Researcher: The target is an HNH endonuclease signature motif protein from Peptostreptococcus porci: MDNKTLQKLINWTREGKTYRCYQLNQWRGKNGIRNQALARDRYECQDCAKLGKYSKAVEVHHIKELKTHPHLFLNLDNVVCLCKECHNKRHDRDQRGGSKKIKKFENIERW

The starting design is a 92-residue minibinder: FIRAEAAEARRVLLEESALFDDSFTPADFDRFAHRVLGGFDDRVEAELARKARRGEASPADEREFERMLEELLDLADELHERFLELLRRARQ

Backbone model:
């Protein structure tokens, strides 16, 4: 990742505009990290696979989040493909703080 | 089809952003915008893939997709700023 891209991620995250970060071609494009992660993980949830179960991956989850590790946003080793249930489990575990509550505008980190 | 999907995403951005009041956070808005834009991407990319399999891929479609996406991103930025202003006024 070049410094120009890193600065965009930092600025947009600071501005509360992470929706722009996930629209980068380096992330969402045909050859972007999202598609590379899905191919690497064969479109299978990796947490289910550890339990010997199959579930289709529907999310590409960042292990280290964008806010704290913007330099890892486009690092293939920093993403894991998950099904919706496993993604929610990791999201709740990583998002310490609120009691569980599903808001009307809940979004899952874009894959 | 791209314009139709963009019109729907624009409608959702405008109509649902109006439901935001001071009980929501800036992070709530960011997640909302992320969901709407992601839905637009998914639906357009699926249709572009179907056209490509039929041998109907077009560079004009790709250019229109990029144009519509940038317009939606600009709208999301505008609504984001309006929501932040609403929060500032509510805290005075």
């Amino acid at each position: 990742m070049d410094n120009k891209t890193l600065q965009k991620l930092i600025n947009w995250t600071r501005e509360g505009k992470t929706y722009r970060c996930y629209q980068l071609n380096q992330w969402r494009g045909k050859n972007g990290i999202r598609n590379q992660a899905l191919a690497r993980d064969r479109y299978e949830c990796q947490d289910c696979a550890k339990l010997g179960k199959y579930s289709k991956a529907v999310e590409v989850h960042h292990i280290k989040e964008l806010k704290t590790h913007p330099h890892l946003f486009l690092n293939l080793d920093n993403v894991v493909c998950l099904c919706k249930e496993c993604h929610n489990k990791r999201h709740d575990r990583d998002q310490r703080g609120g009691s569980k509550k599903i808001k009307k505008f809940e979004n899952i980190e874009r894959w | 089809f791209i314009r139709a999907e963009a019109a729907e995403a624009r409608r959702v951005l405008l109509e649902e952003s109006a439901l935001f009041d001071d009980s929501f956070t800036p992070a709530d808005f960011d997640r909302f915008a992320h969901r709407v834009l992601g839905g637009f991407d998914d639906r357009v990319e699926a249709e572009l893939a179907r056209k490509a399999r039929r041998g109907e891929a077009s560079p004009a479609d790709e250019r229109e997709f990029e144009r519509m996406l940038e317009e939606l991103l600009d709208l999301a930025d505008e609504l984001h700023e309006r929501f932040l202003e609403l929060l500032r006024r509510a805290r005075q």

How does it sit?

Modeller: Every structure and binding change here is a computed prediction, unconfirmed by measurement. Binder helices 2 and 3 lie against the target's E15 to R28 stretch, while helix 1, the following loop and F32 meet target F105.

Researcher: Binder E70, on helix 3, grazes target R20. Is the design improved by E70->M?

Modeller: It appears not; predicted binding hardly changes. Methionine finds no steady partner, and the glancing contact probably contributed little.

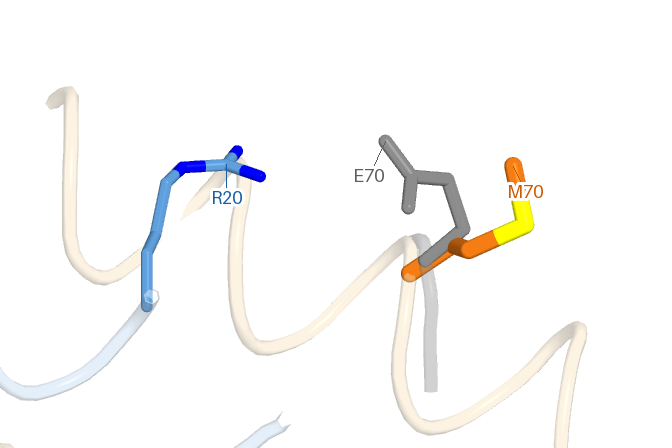
E70->M beside target R20, with the old side chain gray, the new one orange and target residues blue. These views use one predicted model apiece and draw its polar contacts as dashes; the text follows the consensus of the predictions, so the two can differ.

Researcher: L73, on helix 3, rests against target Y19, R20 and Q23. Does L73->V improve binding?

Modeller: No, predicted binding worsens. Valine reaches only R20, so it seems too short to fill this space.

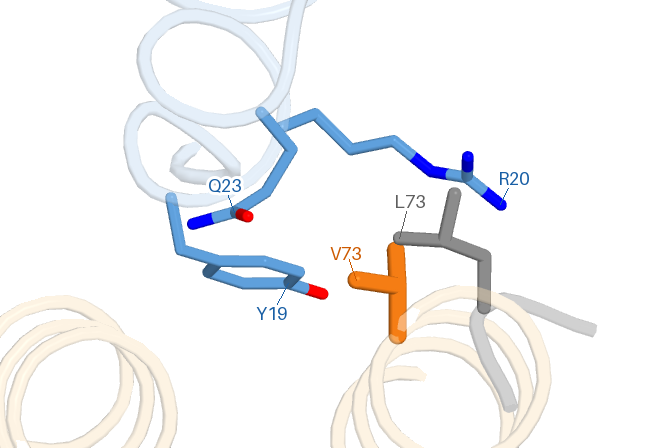
L73->V with target Y19, R20 and Q23.

Researcher: F65, also on helix 3, brushes target R28. Categorise F65->A: affinity-enhancing, reducing or neutral.

Modeller: Neutral, as modelled. Alanine makes no steady contact, and in a shifted pose binder D42 replaces E45 as the salt-bridge partner of R28. The ring looks dispensable.

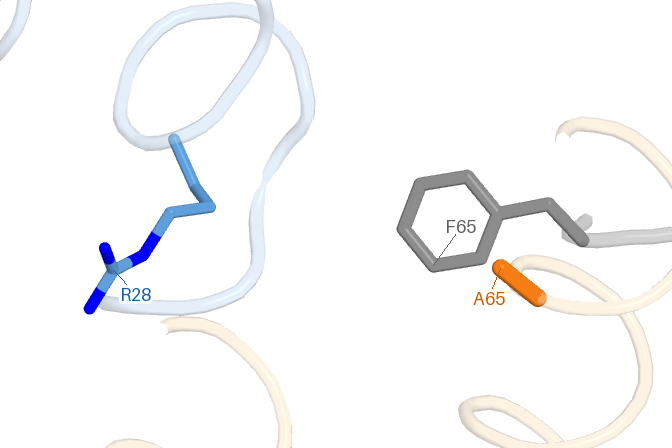
F65->A with target R28.

Researcher: D41 on helix 2 hydrogen-bonds to target Q23, and L69 on helix 3 leans on it. How does D41->Y + L69->F compare with the current lead?

Modeller: It is predicted to bind more weakly. Y41 lies against target R28 and F69 against Q23, but the hydrogen bond goes, the pose moves and binder E45 loses its salt bridge to R28. Two rings may crowd this patch.

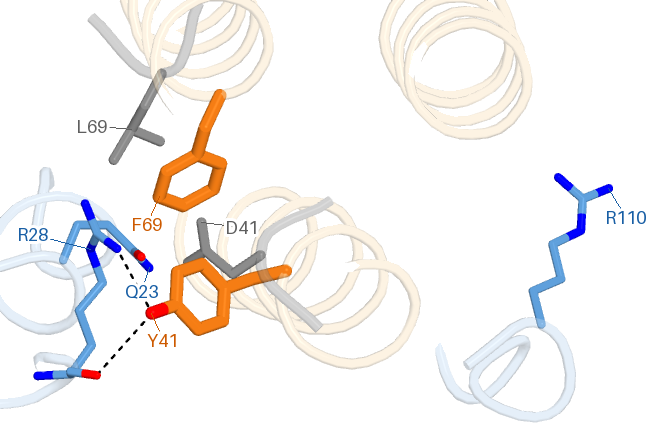
D41->Y + L69->F with target Q23, R28 and R110.

Researcher: R35, on helix 2, skims target F105 and E106. Is R35->P an improvement?

Modeller: It appears not; computed binding worsens. Proline has no steady target contact. Lacking a backbone amide hydrogen, it probably disturbs a helix that carries much of the interface.

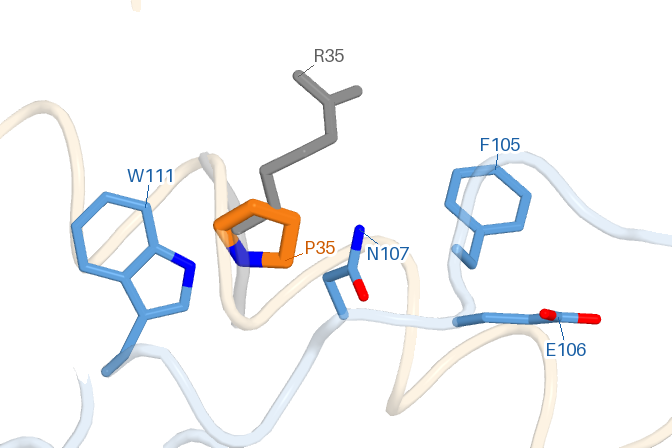
R35->P with target F105, E106, N107 and W111.

Researcher: H80, on helix 3, touches target K17 and hydrogen-bonds to the backbone of target E15. Does L73->D + H80->G, which also changes the leucine beside target Y19, improve binding?

Modeller: No, the prediction is far worse, and the binder cannot be placed with confidence. Burying a charge at 73 or losing the histidine's grip could each be responsible.

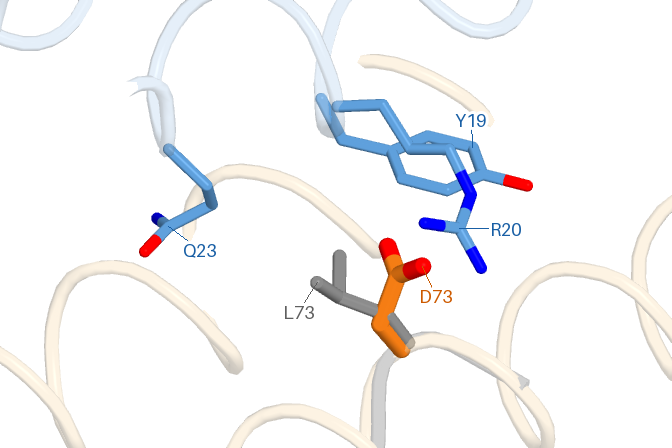
L73->D, laid onto the earlier design's pose, with target Y19, R20 and Q23.

Researcher: D42, on helix 2, touches target W111, and L69 touches target Q23. How would you categorise D42->E + L69->N?

Modeller: Affinity-neutral in the prediction. E42 has no steady partner, while N69 hydrogen-bonds to Q23. The pose shifts and salt bridges are exchanged, so gains and losses may cancel.

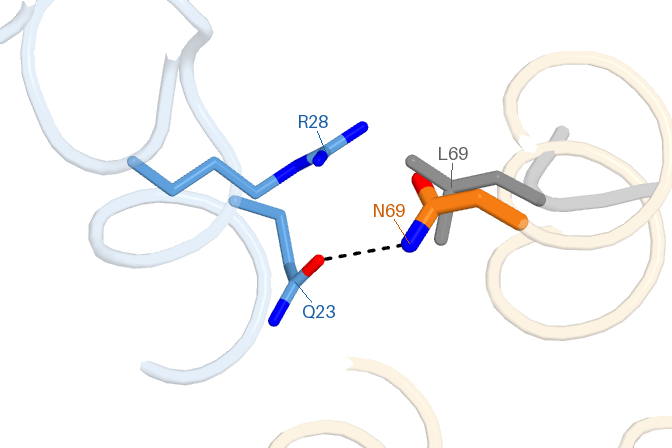
L69->N with target Q23 and R28.

Researcher: How does L69->F alone, at that same Q23 contact, compare with the current lead?

Modeller: It is expected to bind more weakly. The ring reaches target Q23 and R28, but the pose moves and binder D42 leaves target W111. Bulk here seems unwelcome, and could explain the earlier double mutation's result without D41->Y.

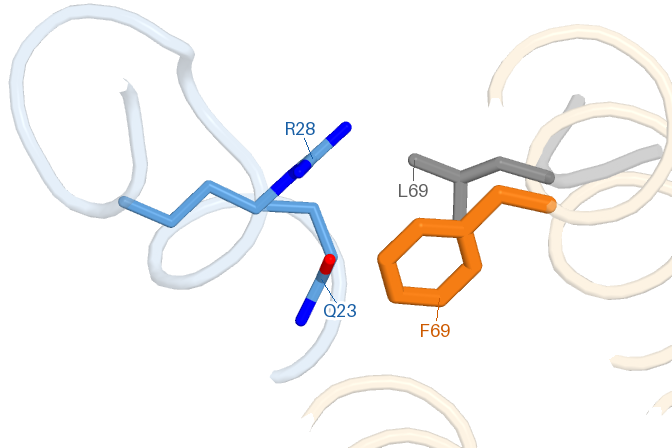
L69->F with target Q23 and R28.

Researcher: R31, on helix 2, lightly touches target F105 and N107. Is the binder improved by R31->H?

Modeller: It appears so in the prediction, and this candidate becomes the current lead. The pose shifts, but histidine has no steady contact, so the contacts don't explain the gain. Removing positive charge near target K101 and K104 might help.

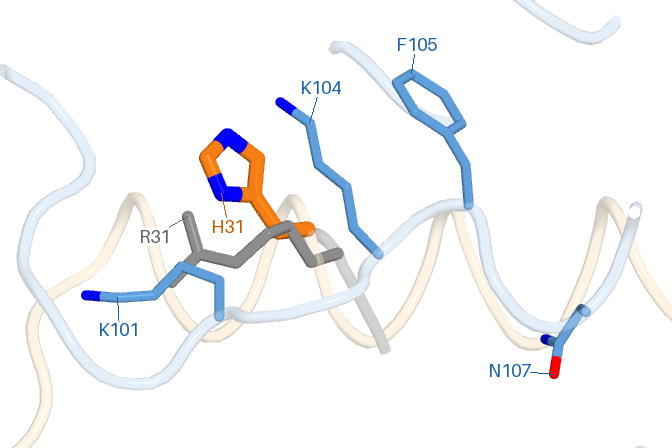
R31->H with target K101, K104, F105 and N107.

Researcher: On helix 2, G38 just reaches target Q23, to which D41 hydrogen-bonds. Does G38->E + D41->S improve binding?

Modeller: Yes, by prediction, and both join H31 in the current lead. E38 hydrogen-bonds to Q23 and forms a salt bridge with target R28. S41 keeps the Q23 bond and touches R28, which binder D42 now pairs with too. The richer polar network probably helps, as may replacing a helical glycine, though neither mutation is isolated.

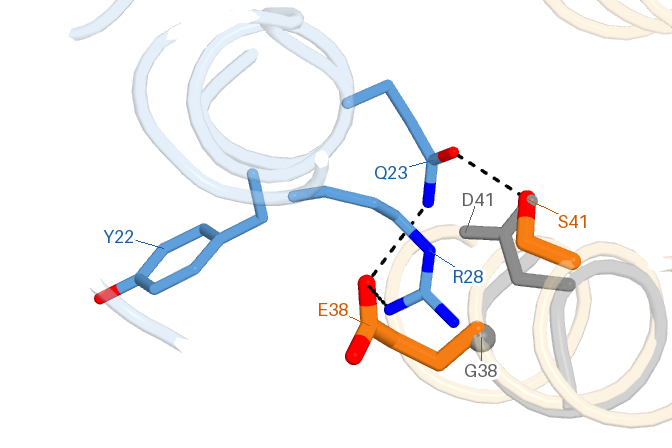
G38->E + D41->S with target Y22, Q23 and R28.

Researcher: Neither F65 nor R67, on helix 3, has a steady target contact in this lead. Categorise F65->Y + R67->A.

Modeller: Predicted to be neutral. Y65 only grazes target R28 and A67 stays clear, consistent with both being peripheral.

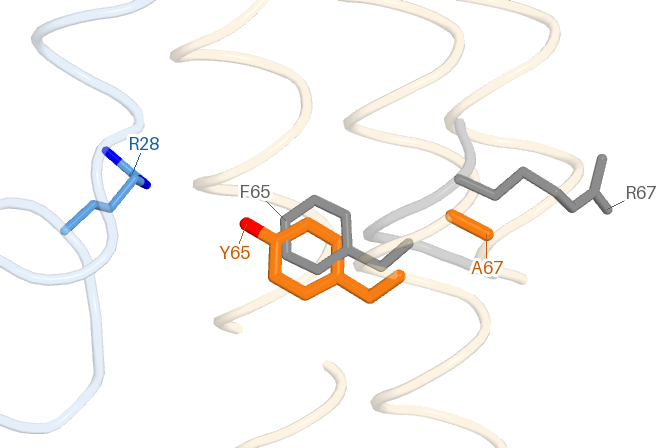
F65->Y + R67->A with target R28.

Researcher: H34, on helix 2, sits against target Y19 and Y22. D77, on helix 3, touches target K17, hydrogen-bonds to Y19 and forms a salt bridge with R20. How does H34->F + D77->Q compare with the current lead?

Modeller: It binds far more weakly in the model. F34 keeps both tyrosine contacts. Q77 hydrogen-bonds to K17 and R20 but gives up the salt bridge and Y19 bonds, and binder E70 loses the pairing with R20 that it has in the lead. Lost charge is a plausible cause, though F34 may contribute.

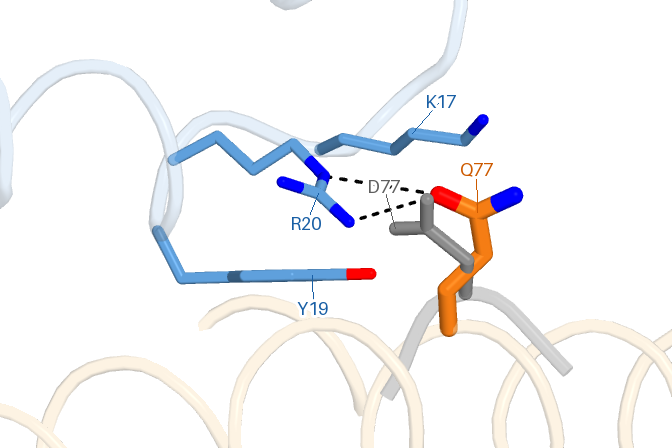
D77->Q with target K17, Y19 and R20.

Researcher: D30, on helix 2, nestles against target G16 to T18 and hydrogen-bonds to the T18 side chain and the T18 and Y19 backbone. Is D30->K + H34->Q, also changing the histidine beside the tyrosines, an improvement?

Modeller: It appears not; predicted binding falls sharply. Q34 still meets both tyrosines, but K30 makes only glancing contacts. Lysine cannot accept hydrogen bonds as aspartate does, which likely matters, although the mutations aren't separated.

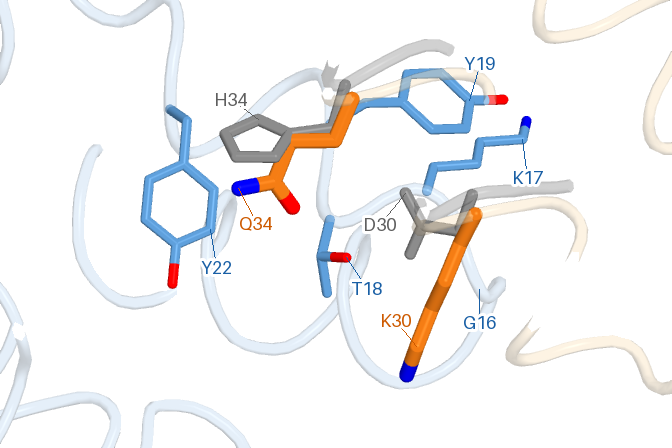
D30->K + H34->Q with target G16, K17, T18, Y19 and Y22.

Researcher: On helix 2, A33 lies against target Y19, and E38 engages target Q23 and R28. Does A33->D + E38->R improve binding?

Modeller: No, it is modelled as much worse. The pose shifts and R38 leaves both partners for target E59. D33 still touches Y19, while binder D30 loses its bond to that residue's backbone. Reversing the charge beside R28 and pressing a carboxylate against the ring could both hurt.

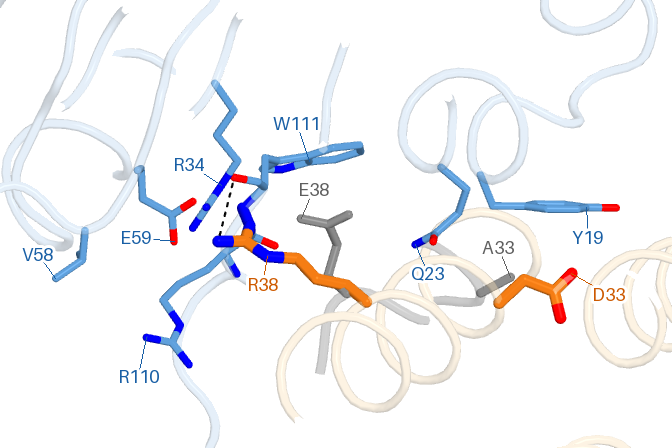
A33->D + E38->R with target Y19, Q23, R34, V58, E59, R110 and W111.

Researcher: E8, on helix 1, has no steady partner, and L37, on helix 2, contacts target Y19. Categorise E8->D + L37->M.

Modeller: Neutral, as computed. D8 remains unengaged, and M37 trades Y19 for target Q23, apparently an even exchange.

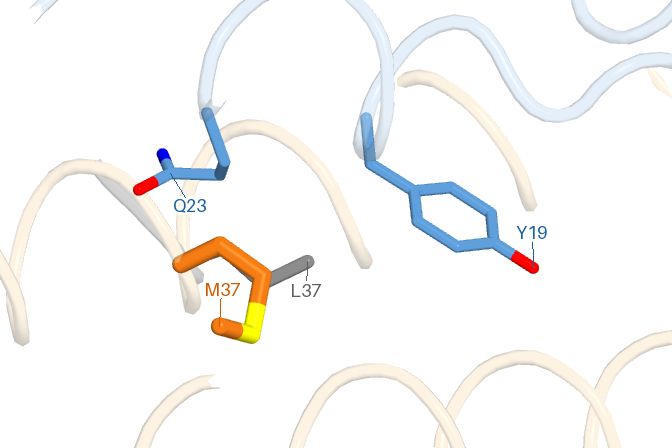
L37->M with target Y19 and Q23.

Researcher: R35 now grazes target E109, and D77 holds target K17, Y19 and R20. How does R35->Q + D77->N compare with the current lead?

Modeller: It is predicted to bind far more weakly. Q35 still grazes E109. N77 hydrogen-bonds to K17 and Y19, but the R20 salt bridges from both 77 and E70 disappear. Asparagine keeps the shape without the charge, so charge looks important, though D77 is never changed alone.

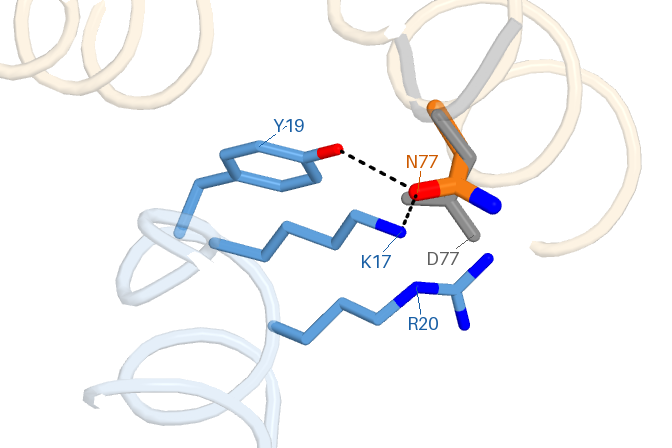
D77->N with target K17, Y19 and R20.

Researcher: Which design comes out best?

Modeller: The one carrying R31->H + G38->E + D41->S, with a confidently modelled interface and far better predicted binding than the start: FIRAEAAEARRVLLEESALFDDSFTPADFDHFAHRVLEGFSDRVEAELARKARRGEASPADEREFERMLEELLDLADELHERFLELLRRARQ

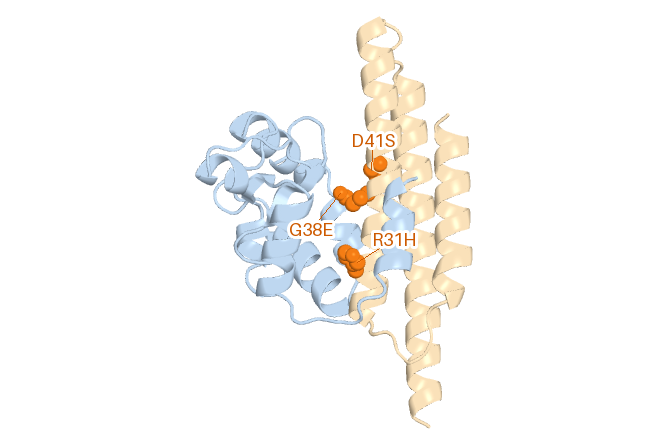
The final complex, with the target pale blue, the binder pale orange and side chains differing from the start as orange spheres.

Researcher: What does this target want from a binder?

Modeller: The predictions favor acidic and polar groups around a snug hydrophobic patch. Binder D30 accepts hydrogen bonds at target T18 and Y19. D77, with E70 and D74, pairs with target R20, and H80 holds the backbone of target E15. E38 and a small S41 engage target Q23 and R28, supported by D42 and E45. Binder A33, H34 and L37 cover target Y19, with leucine preferred over valine at 73 and histidine over arginine at 31.

The predictions disfavor proline at 35 and phenylalanine at 69. On the evidence of paired mutations, they also argue against positive charge at 30 or 38, aspartate at 33 or 73, and a neutral amide at 77.